Biochemist: The target is a bacterial protein containing a Phage-Barnase-EndoU-ColicinE5/D-RelE like nuclease 2 domain, and the binder is an antibody Fv, numbered sequentially along each chain.

Target, possibly just one domain: MITLFPCPYLQREVILTLEREQHITERHPDLLPQYKQYLAETLLKPLLMRRSRRANNALLFSRWFDEIRRGHYVVISVITDTVPNIHPWIITAHLSRRMSKGDIIWQRL

Starting Fv: VH: QVQLVQSGAEVKKPGASVKVSCKAFGYTFTKHNVHWVRQAPGQGLEWVGWIYPKYGVTNYAQKFQGRVTMTRDTSISTAYMELSRLRSDDTAVYYCARPNRKYLGLDIWGQGTMVTVSS VL: DIQMTQSPSSVSASVGDRVTIACRASESVNSRLNWYQQRPGKAPQLLIYAASSLYSGVPSRFSGSGSGTDFTLTINSLQPEDFATYYCQQKLIPPYTFGGGTKLEIK

This is the structural model for those sequences.
């Protein structure tokens, strides 16, 4: 089973596999399964996009939600294809109270 | 077949607004972003922004933030770009374009709409 | 913003010539680089996507290469219909900036 999330910024859908969902749930039980809808909202309308320093083909999508544990960013790591026919996919996601500066590509004002 | 058809040329005075329409034919309008790109006479291409019609999510180049508004009406498969507080340097041909979902390139372009801003 | 620099700004060539056009990005765009052809008075048309992939219906005399920051469009054996302006565009991150264009003129 896979979940497809629209991502207008990538102009295609982003895949979350069952295996990746289980991985995130195990590693970040404060995010999944209860806040899965916020992954969708973050990919649909992110506040910030950053280039991953760990992987050339990974982008970080971030959005703040007041209602998550009294305010957190949802941060989603998306592997983008280096080949045009490979769908982007979520490698991991987590909650953060702070936004690291890093390699900012784009942010909403 | 697949095409984007834009509204006709406009002549405006400085300070006015213009709203250009872009009607989609032959594809599922809500499945593709619509990009807007302009070209001043004798100049290169300049990206203005995009709208995702299903949810109305937009992204604008910083230069246009605060002056541009992109909207759509999904019932008639039409995207709109409105530019306010026009200046003479907004004189350009305005194109709408659709990215291919598989290839990511802008593979379908409207015919262009000339907007002339003169005092 | 990612700056896209094209060179040369113009080139004169003859039918049958081989022409190369360069595009350099101010930071890596991976392979998210498109090429467009624009004939006078017409809308741009997609030639190459993802740096090197030929768009449907584009003649094989066109080719693209490069990744990261340095990209090249090559036209082998120019035809009369190839005299136009060529633009590169990065599509990794907004704003999706274009190069300044390269005008290809008949000699």
């Amino acid at each position: 089973m896979i979940t497809l999330f629209p991502c207008p910024y990538l102009q295609r859908e982003v895949i979350l596999t069952l295996e990746r969902e289980q991985h995130i749930t195990e590693r970040h039980p404060d995010l999944l399964p209860q806040y899965k809808q916020y992954l969708a909202e973050t990919l649909l309308k992110p506040l910030l996009m950053r280039r991953s320093r760990r992987a050339n083909n990974a982008l970080l999508f971030s959005r703040w939600f007041d209602e998550i544990r009294r305010g957190h960013y949802v941060v989603i790591s998306v592997i983008t294809d280096t080949v045009p026919n490979i769908h982007p996919w979520i490698i991991t996601a987590h909650l953060s109270r702070r936004m690291s500066k890093g390699d900012i590509i784009w942010q909403r004002l | 077949q697949v095409q984007l058809v834009q509204s006709g040329a406009e002549v405006k005075k400085p300070g006015a607004s213009v709203k250009v329409s872009c009607k989609a034919f032959g594809y599922t309008f809500t499945k593709h972003n619509v990009h807007w790109v302009r070209q001043a006479p004798g100049q290169g291409l300049e990206w203005v922004g995009w709208i995702y019609p299903k949810y109305g999510v937009t992204n604008y180049a910083q230069k246009f933030q605060g002056r541009v508004t992109m909207t759509r009406d999904t019932s008639i498969s039409t995207a709109y770009m409105e530019l306010s507080r026009l200046r003479s340097d907004d004189t350009a041909v305005y194109y709408c374009a659709r990215p291919n979902r598989k290839y990511l390139g802008l593979d379908i372009w409207g015919q262009g709409t000339m907007v002339t801003v003169s005092s | 913003d990612i700056q896209m620099t094209q060179s040369p700004s113009s080139v004169s060539a003859s039918v049958g010539d081989r022409v190369t056009i360069a595009c350099r990005a101010s930071e890596s765009v991976n392979s998210r680089l498109n090429w467009y052809q624009q004939r006078p008075g017409k809308a741009p048309q997609l030639l190459i996507y993802a740096a090197s992939s030929l768009y449907s219906g584009v003649p094989s005399r066109f080719s693209g290469s490069g990744s990261g920051t340095d990209f090249t469009l090559t036209i082998n054996s120019l035809q009369p219909e190839d005299f136009a302006t060529y633009y590169c565009q990065q599509k990794l991150i907004p704003p999706y900036t274009f190069g300044g264009g390269t005008k290809l003129e008949i000699k």

Where is the site?

Structural biologist: The heavy chain covers target residues from P8 to E13, plus L44 on a helix. The light chain reaches target Y9, Q11, R51, P84 and I105. All structures and outcomes here are computed predictions, with no measured affinities behind them. Each candidate is built on the best design so far and compared with it, and only improvements carry forward.

Biochemist: Is light-chain S28G+N30T better, worse or a tie?

Structural biologist: In CDR-L1, the S28 backbone hydrogen-bonds to target R51, while N30 grazes target R51, N56 and N57. The prediction is worse. No reliable pose emerges. Glycine might loosen the loop, but neither substitution is tested alone.

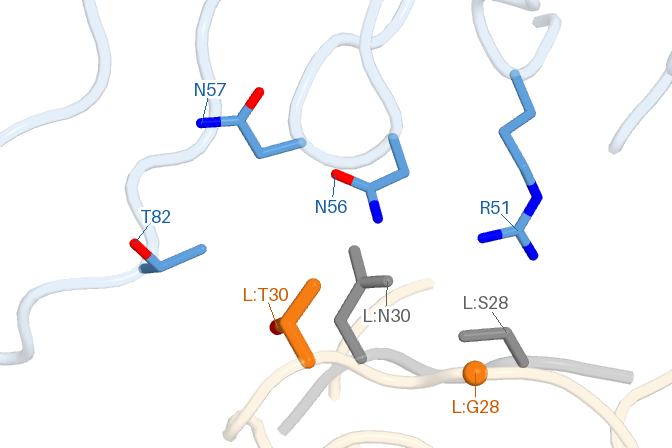
Light-chain S28G+N30T, with old side chains gray, new ones orange, and target R51, N56 and N57 blue. These views use one predicted model apiece and draw its polar contacts as dashes; the text follows the consensus of the predictions, so the two can differ.

Biochemist: What is the verdict on heavy-chain Y52I?

Structural biologist: Y52, in CDR-H2, rests against target P8 and L44. Strongly detrimental, as modelled. The Fv cannot be placed with confidence. Aromatic rings stack well on proline, and branched isoleucine probably cannot replace that flat face.

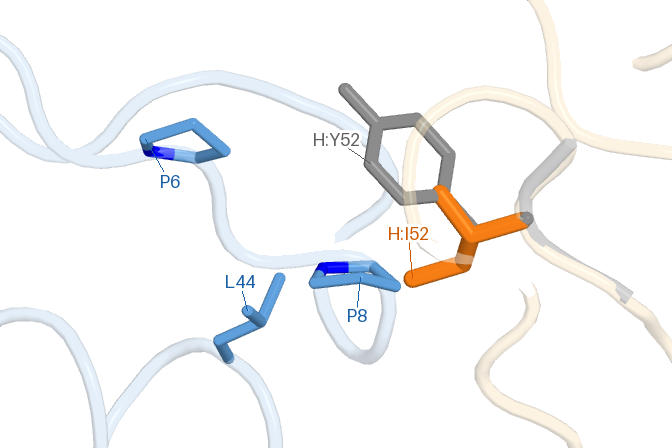
Heavy-chain Y52I laid onto the earlier pose, beside target P6, P8 and L44.

Biochemist: Is light-chain L92F+P94R bad news for binding?

Structural biologist: In CDR-L3, L92 brushes target R51, and P94 brushes target Y9 and I105. Yes, predicted binding suffers. The pose is uncertain, so added bulk, added charge and lost proline rigidity are all possible causes.

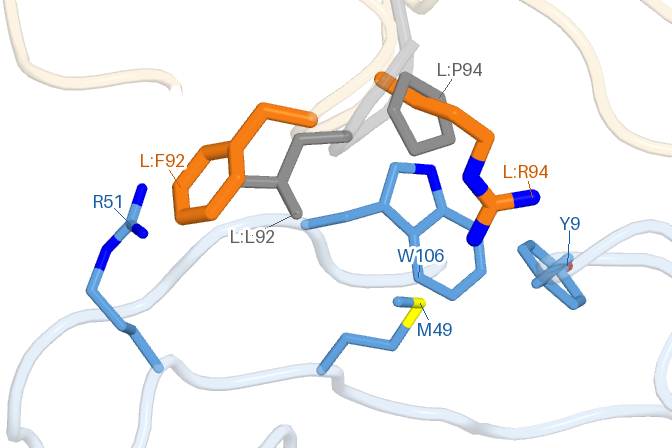
Light-chain L92F+P94R laid onto the earlier pose, near target Y9, R51 and W106.

Biochemist: Does binding go down with heavy-chain W50I+K102Y?

Structural biologist: W50 in CDR-H2 lies against target P8 and Y9, and the K102 backbone in CDR-H3 hydrogen-bonds to target R12. Yes, it is expected to fall sharply. There is no dependable pose. I suspect the loss of the broad indole ring, though K102Y could contribute.

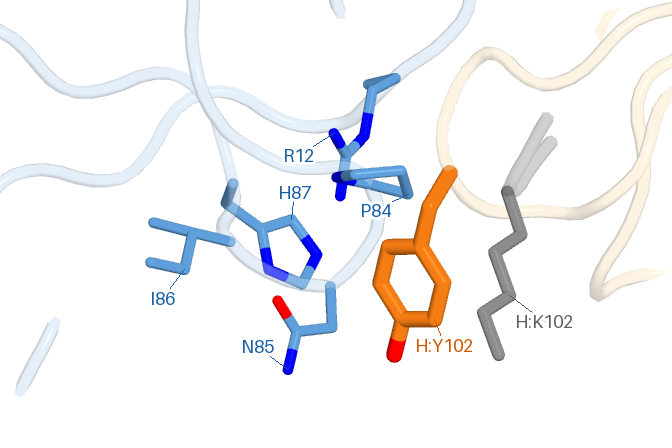
Heavy-chain K102Y with target R12, P84 and N85.

Biochemist: Does binding get worse or better with heavy-chain K102R + light-chain Y49F?

Structural biologist: K102 has that backbone bond, while framework residue Y49 has no consistent contact. Better, the prediction says, so both carry forward. R102 keeps the bond to target R12, and F49 packs against target P84. A less polar ring may suit that proline, but the pair shares the credit.

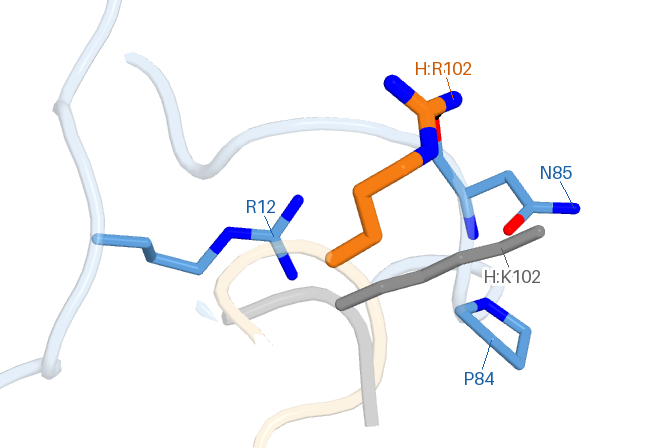
Heavy-chain K102R with target R12, P84 and N85.

Biochemist: Does light-chain A50W hurt or help?

Structural biologist: A50, in CDR-L2, offers its methyl group to target P84. It helps predicted binding and is kept. Tryptophan spreads across target D81, V83 and P84, and light-chain N30 gains a hydrogen bond to target D81. The large ring probably covers loop surface that alanine cannot reach.

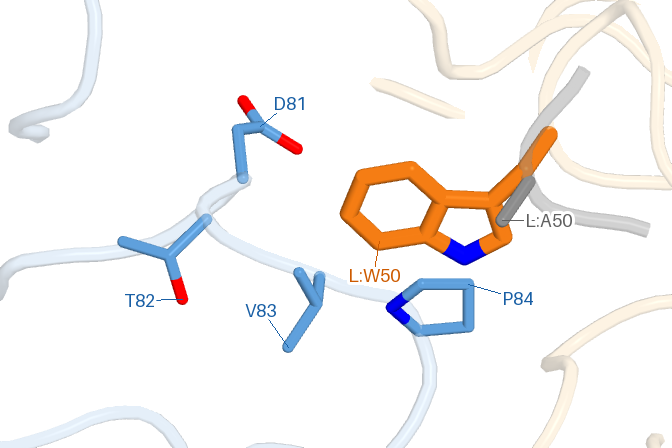
Light-chain A50W with target D81, T82, V83 and P84.

Biochemist: How would you tag heavy-chain Y52I on this background: better, worse or tie?

Structural biologist: Y52 now touches target P6 as well as P8 and L44. Far worse, by prediction. Again no trustworthy pose appears, suggesting that extra light-chain packing cannot make up for this ring.

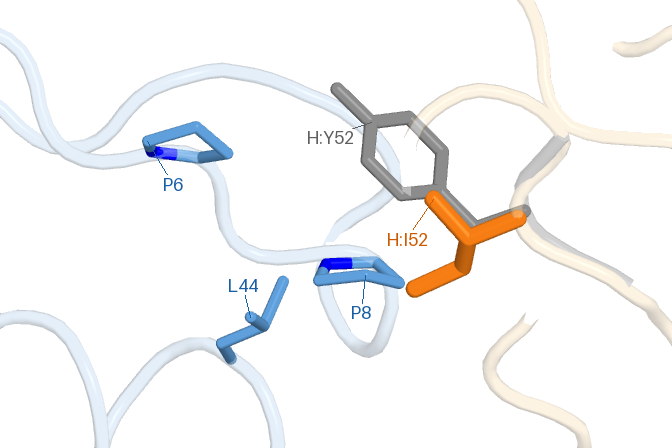
Heavy-chain Y52I overlaid on the earlier pose, with target P6, P8 and L44.

Biochemist: Your verdict on heavy-chain L104T + light-chain N30Q?

Structural biologist: L104 in CDR-H3 contacts target Q11 and R12, while N30 hydrogen-bonds to target D81 and the target N56 backbone. Beneficial in the model, and both stay. T104 keeps only the Q11 contact. Q30 packs against target T80 and D81, hydrogen-bonding to T80 and the D81 backbone.

Nearby, light-chain R32 trades its salt bridge with target D81 for a bond to the target T80 backbone, and light-chain W50 leaves D81. Heavy-chain R102 and light-chain Y96 pick up bonds to target R12 and Q11, respectively. Glutamine's longer reach may encourage this rearrangement, but its effect is not isolated.

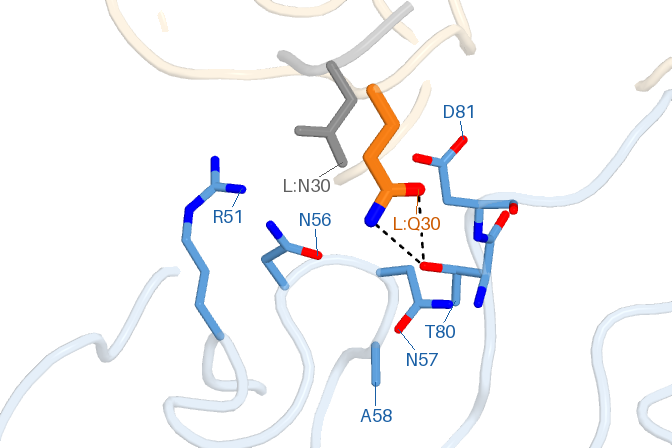
Light-chain N30Q with target N56, T80 and D81.

Biochemist: Is heavy-chain W50M + light-chain I93R bad news?

Structural biologist: This W50 covers target P8 and Y9, and I93 in CDR-L3 meets target I105. Yes, modelled binding suffers badly. No pose is convincing. Removing an aromatic face and placing a charge beside a hydrophobic residue could each be costly.

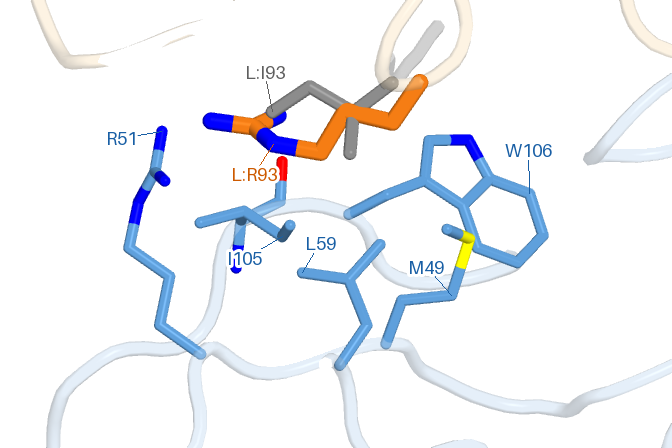
Light-chain I93R laid onto the earlier pose, near target M49, R51 and I105.

Biochemist: Does binding drop with heavy-chain T104Y + light-chain S53N?

Structural biologist: T104 sits against target Q11, and S53 in CDR-L2 skims target P84. No, predicted binding stays about level, so neither is adopted. Y104 finds no stable contact, and N53 remains marginal. Heavy-chain N33 and Y103 lose packing on target P8 and P84, and heavy-chain R102 loses its backbone bond. These losses do not explain a tie.

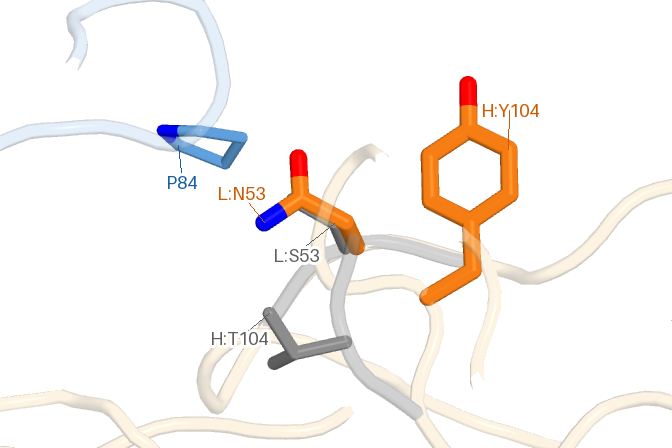
Heavy-chain T104Y + light-chain S53N with target P84, the old binder laid onto the new pose.

Biochemist: Is binding worse or better with light-chain L92I?

Structural biologist: In the best design so far, L92 packs against target L59. Much worse, the model indicates. Isoleucine only grazes target R51 and L59. Light-chain Q30 swaps its bond to target T80 for one to the target N56 backbone. Heavy-chain N33 loses its packing and R102 its bond, although T104 gains contact with target R12. Branching closer to the backbone apparently fits poorly, even at the same size.

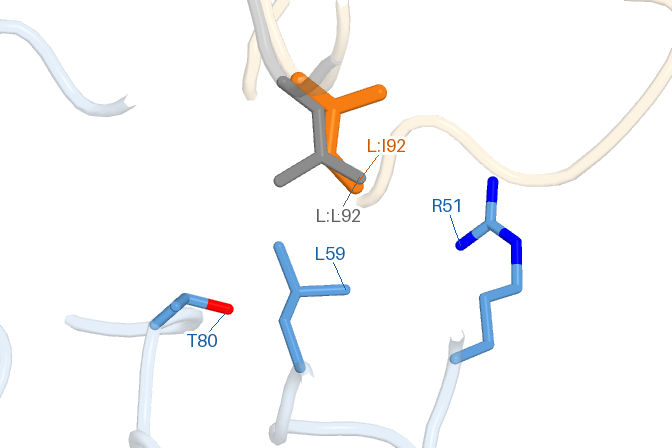
Light-chain L92I with target R51, L59 and T80.

Biochemist: Say whether light-chain R32N+W50A hurts or helps.

Structural biologist: R32 in CDR-L1 bonds to the target T80 backbone, and W50 covers target T82 and P84. It hurts computed binding. N32 has no lasting contact, and A50 hardly reaches P84. Light-chain P94 leaves target W106, and light-chain Y96 goes from bonding with target Q11 to packing against it. Both replacements are plausibly too short to hold the target loop.

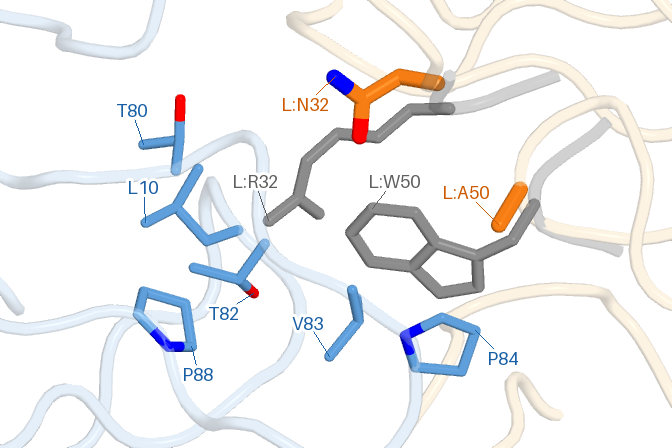
Light-chain R32N+W50A with target T80, T82 and P84.

Biochemist: Better, worse or tie for light-chain F49Y+W50A?

Structural biologist: Both rings lie on target P84, and W50 also meets target T82. Far worse, as predicted. Y49 still packs against P84, but A50 only brushes the loop, and light-chain Y96 loses its bond to target Q11. The missing tryptophan is a likely cause, given its benefit alone, though the added hydroxyl may matter too.

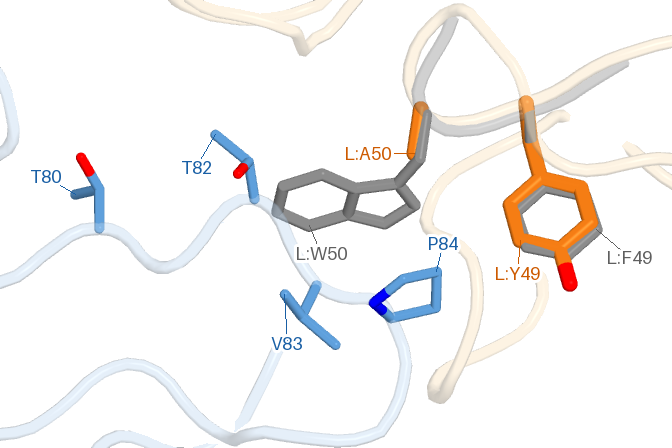
Light-chain F49Y+W50A with target T82, V83 and P84.

Biochemist: And the verdict on light-chain L92D?

Structural biologist: L92 makes its nonpolar contact with target L59. Severely detrimental in the prediction. The complex has no reliable pose. Aspartate is shorter and charged, presumably a poor partner for leucine.

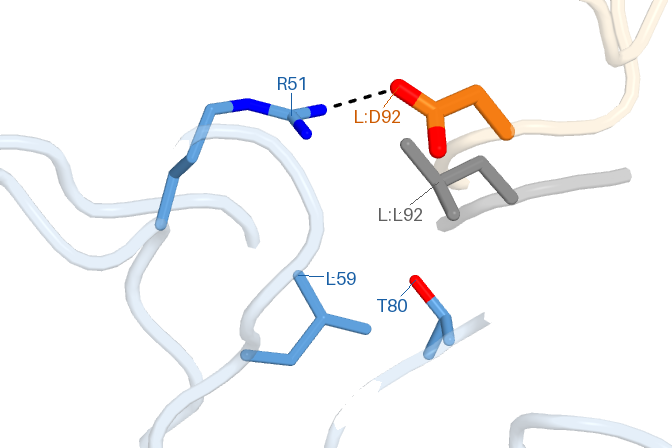
Light-chain L92D with target R51, L59 and T80.

Biochemist: Is light-chain F49Y+L92F bad news for binding?

Structural biologist: F49 touches target P84, and L92 touches target L59. Yes, expected binding suffers greatly. Y49 retains its contact, but F92 leaves L59 and merely skims target R51. Contacts with target P8, R12 and W106 also drop away. The rigid ring may not fit leucine's space, although F49Y could share the blame.

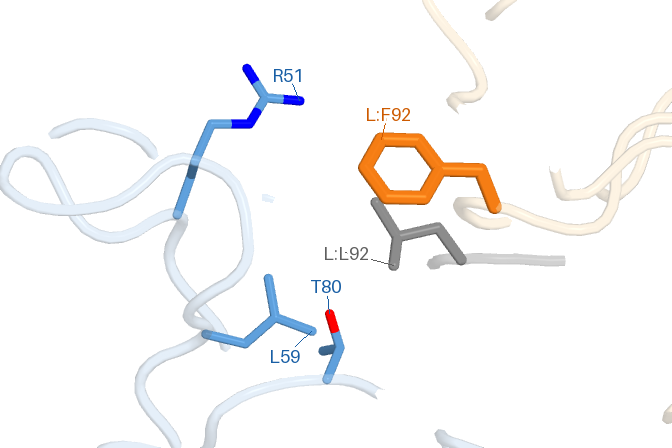
Light-chain L92F with target R51, L59 and T80.

Biochemist: Does binding go down after light-chain W50F+L92T?

Structural biologist: W50 rests on target T82 and P84, and L92 on target L59. Yes, predicted binding drops steeply. The placement is unreliable. Threonine branches early, like isoleucine, and phenylalanine offers less surface than tryptophan, so either may be responsible.

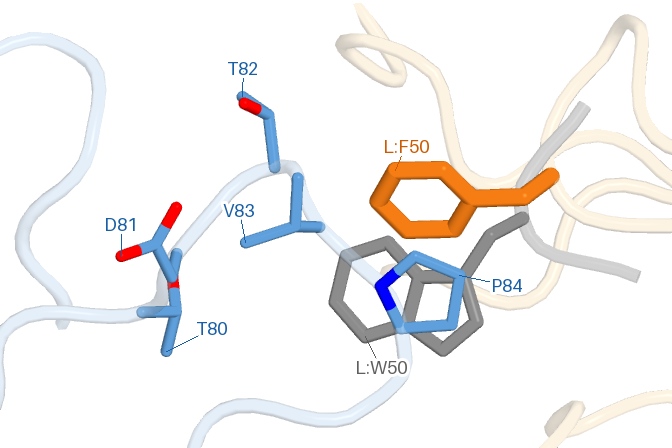
Light-chain W50F with target T82, V83 and P84.

Biochemist: Does light-chain K91D+I93V make binding worse or better?

Structural biologist: In CDR-L3, K91 hydrogen-bonds to target Q11, and I93 contacts target I105. Better, according to the model, and both are retained. D91 scarcely reaches Q11, while V93 keeps the I105 contact. Heavy-chain T104 gains packing on target R12, but light-chain R32 and Y96 lose hydrogen bonds, and R32 sits near the like-charged target R12. The contacts do not readily explain the gain. Aspartate might ease the local excess of positive charge, but neither substitution is tested alone.

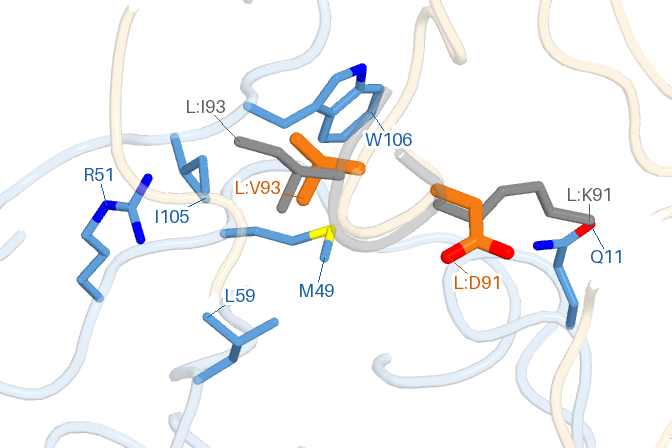
Light-chain K91D+I93V with target Q11, L59 and I105.

Biochemist: Does heavy-chain Y103M + light-chain V93Y hurt or help?

Structural biologist: Y103 in CDR-H3 lightly touches target R12 and P84, and V93 sits against target I105. It hurts predicted binding. M103 makes no consistent contact, while Y93 keeps I105 and adds a hydrogen bond to target R51. The cause is unclear from these contacts, and an extra bond evidently guarantees nothing.

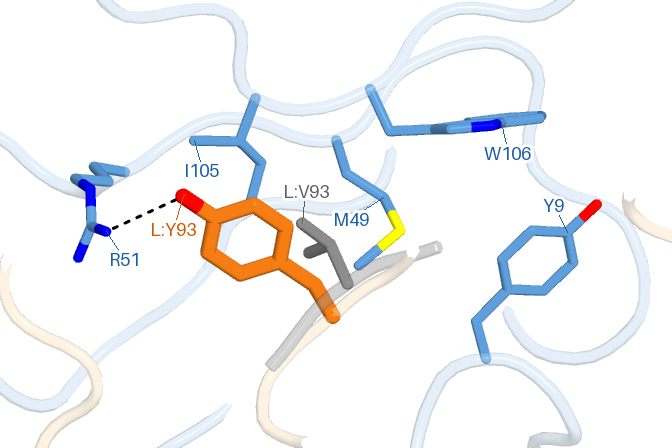
Light-chain V93Y with target R51, I105 and W106.

Biochemist: Which design ranks highest overall?

Structural biologist: The one with heavy-chain K102R+L104T and light-chain N30Q+Y49F+A50W+K91D+I93V. It is predicted to be far better than the start, with a confidently modelled interface.

Its sequence: VH: QVQLVQSGAEVKKPGASVKVSCKAFGYTFTKHNVHWVRQAPGQGLEWVGWIYPKYGVTNYAQKFQGRVTMTRDTSISTAYMELSRLRSDDTAVYYCARPNRRYTGLDIWGQGTMVTVSS VL: DIQMTQSPSSVSASVGDRVTIACRASESVQSRLNWYQQRPGKAPQLLIFWASSLYSGVPSRFSGSGSGTDFTLTINSLQPEDFATYYCQQDLVPPYTFGGGTKLEIK

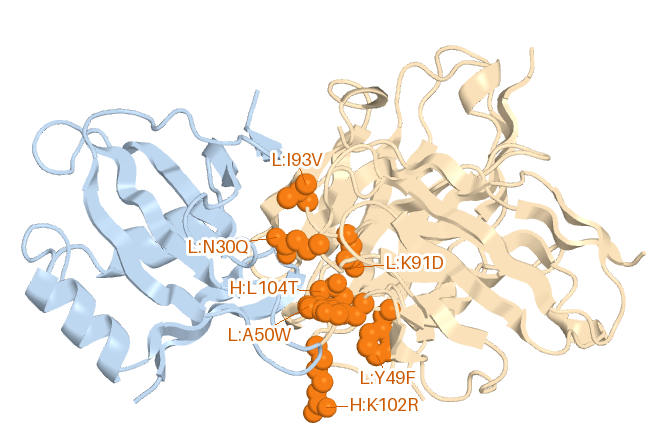
The whole final complex, with the target pale blue, the binder pale orange and side chains that differ from the start as orange spheres.

Biochemist: So what does this target want from a binder?

Structural biologist: The predictions favor aromatic faces on its prolines: heavy-chain W50 and Y52 around target P8, and light-chain F49 and W50 around target P84. They favor leucine at light-chain 92, although its contact with target L59 is not constant, and a modest aliphatic residue at light-chain 93 against target I105.

The favored design also sets light-chain Q30 against target D81, hydrogen-bonds heavy-chain H35 to target Q11, and forms salt bridges from heavy-chain R101 to target E13 and from light-chain E27 to target R51. No candidate tests H35, R101 or E27.

The clearest things to avoid are isoleucine at heavy-chain 52 and isoleucine or aspartate at light-chain 92. Paired substitutions also argue, less directly, against shrinking either W50 or putting a bulky or charged side chain at light-chain 93.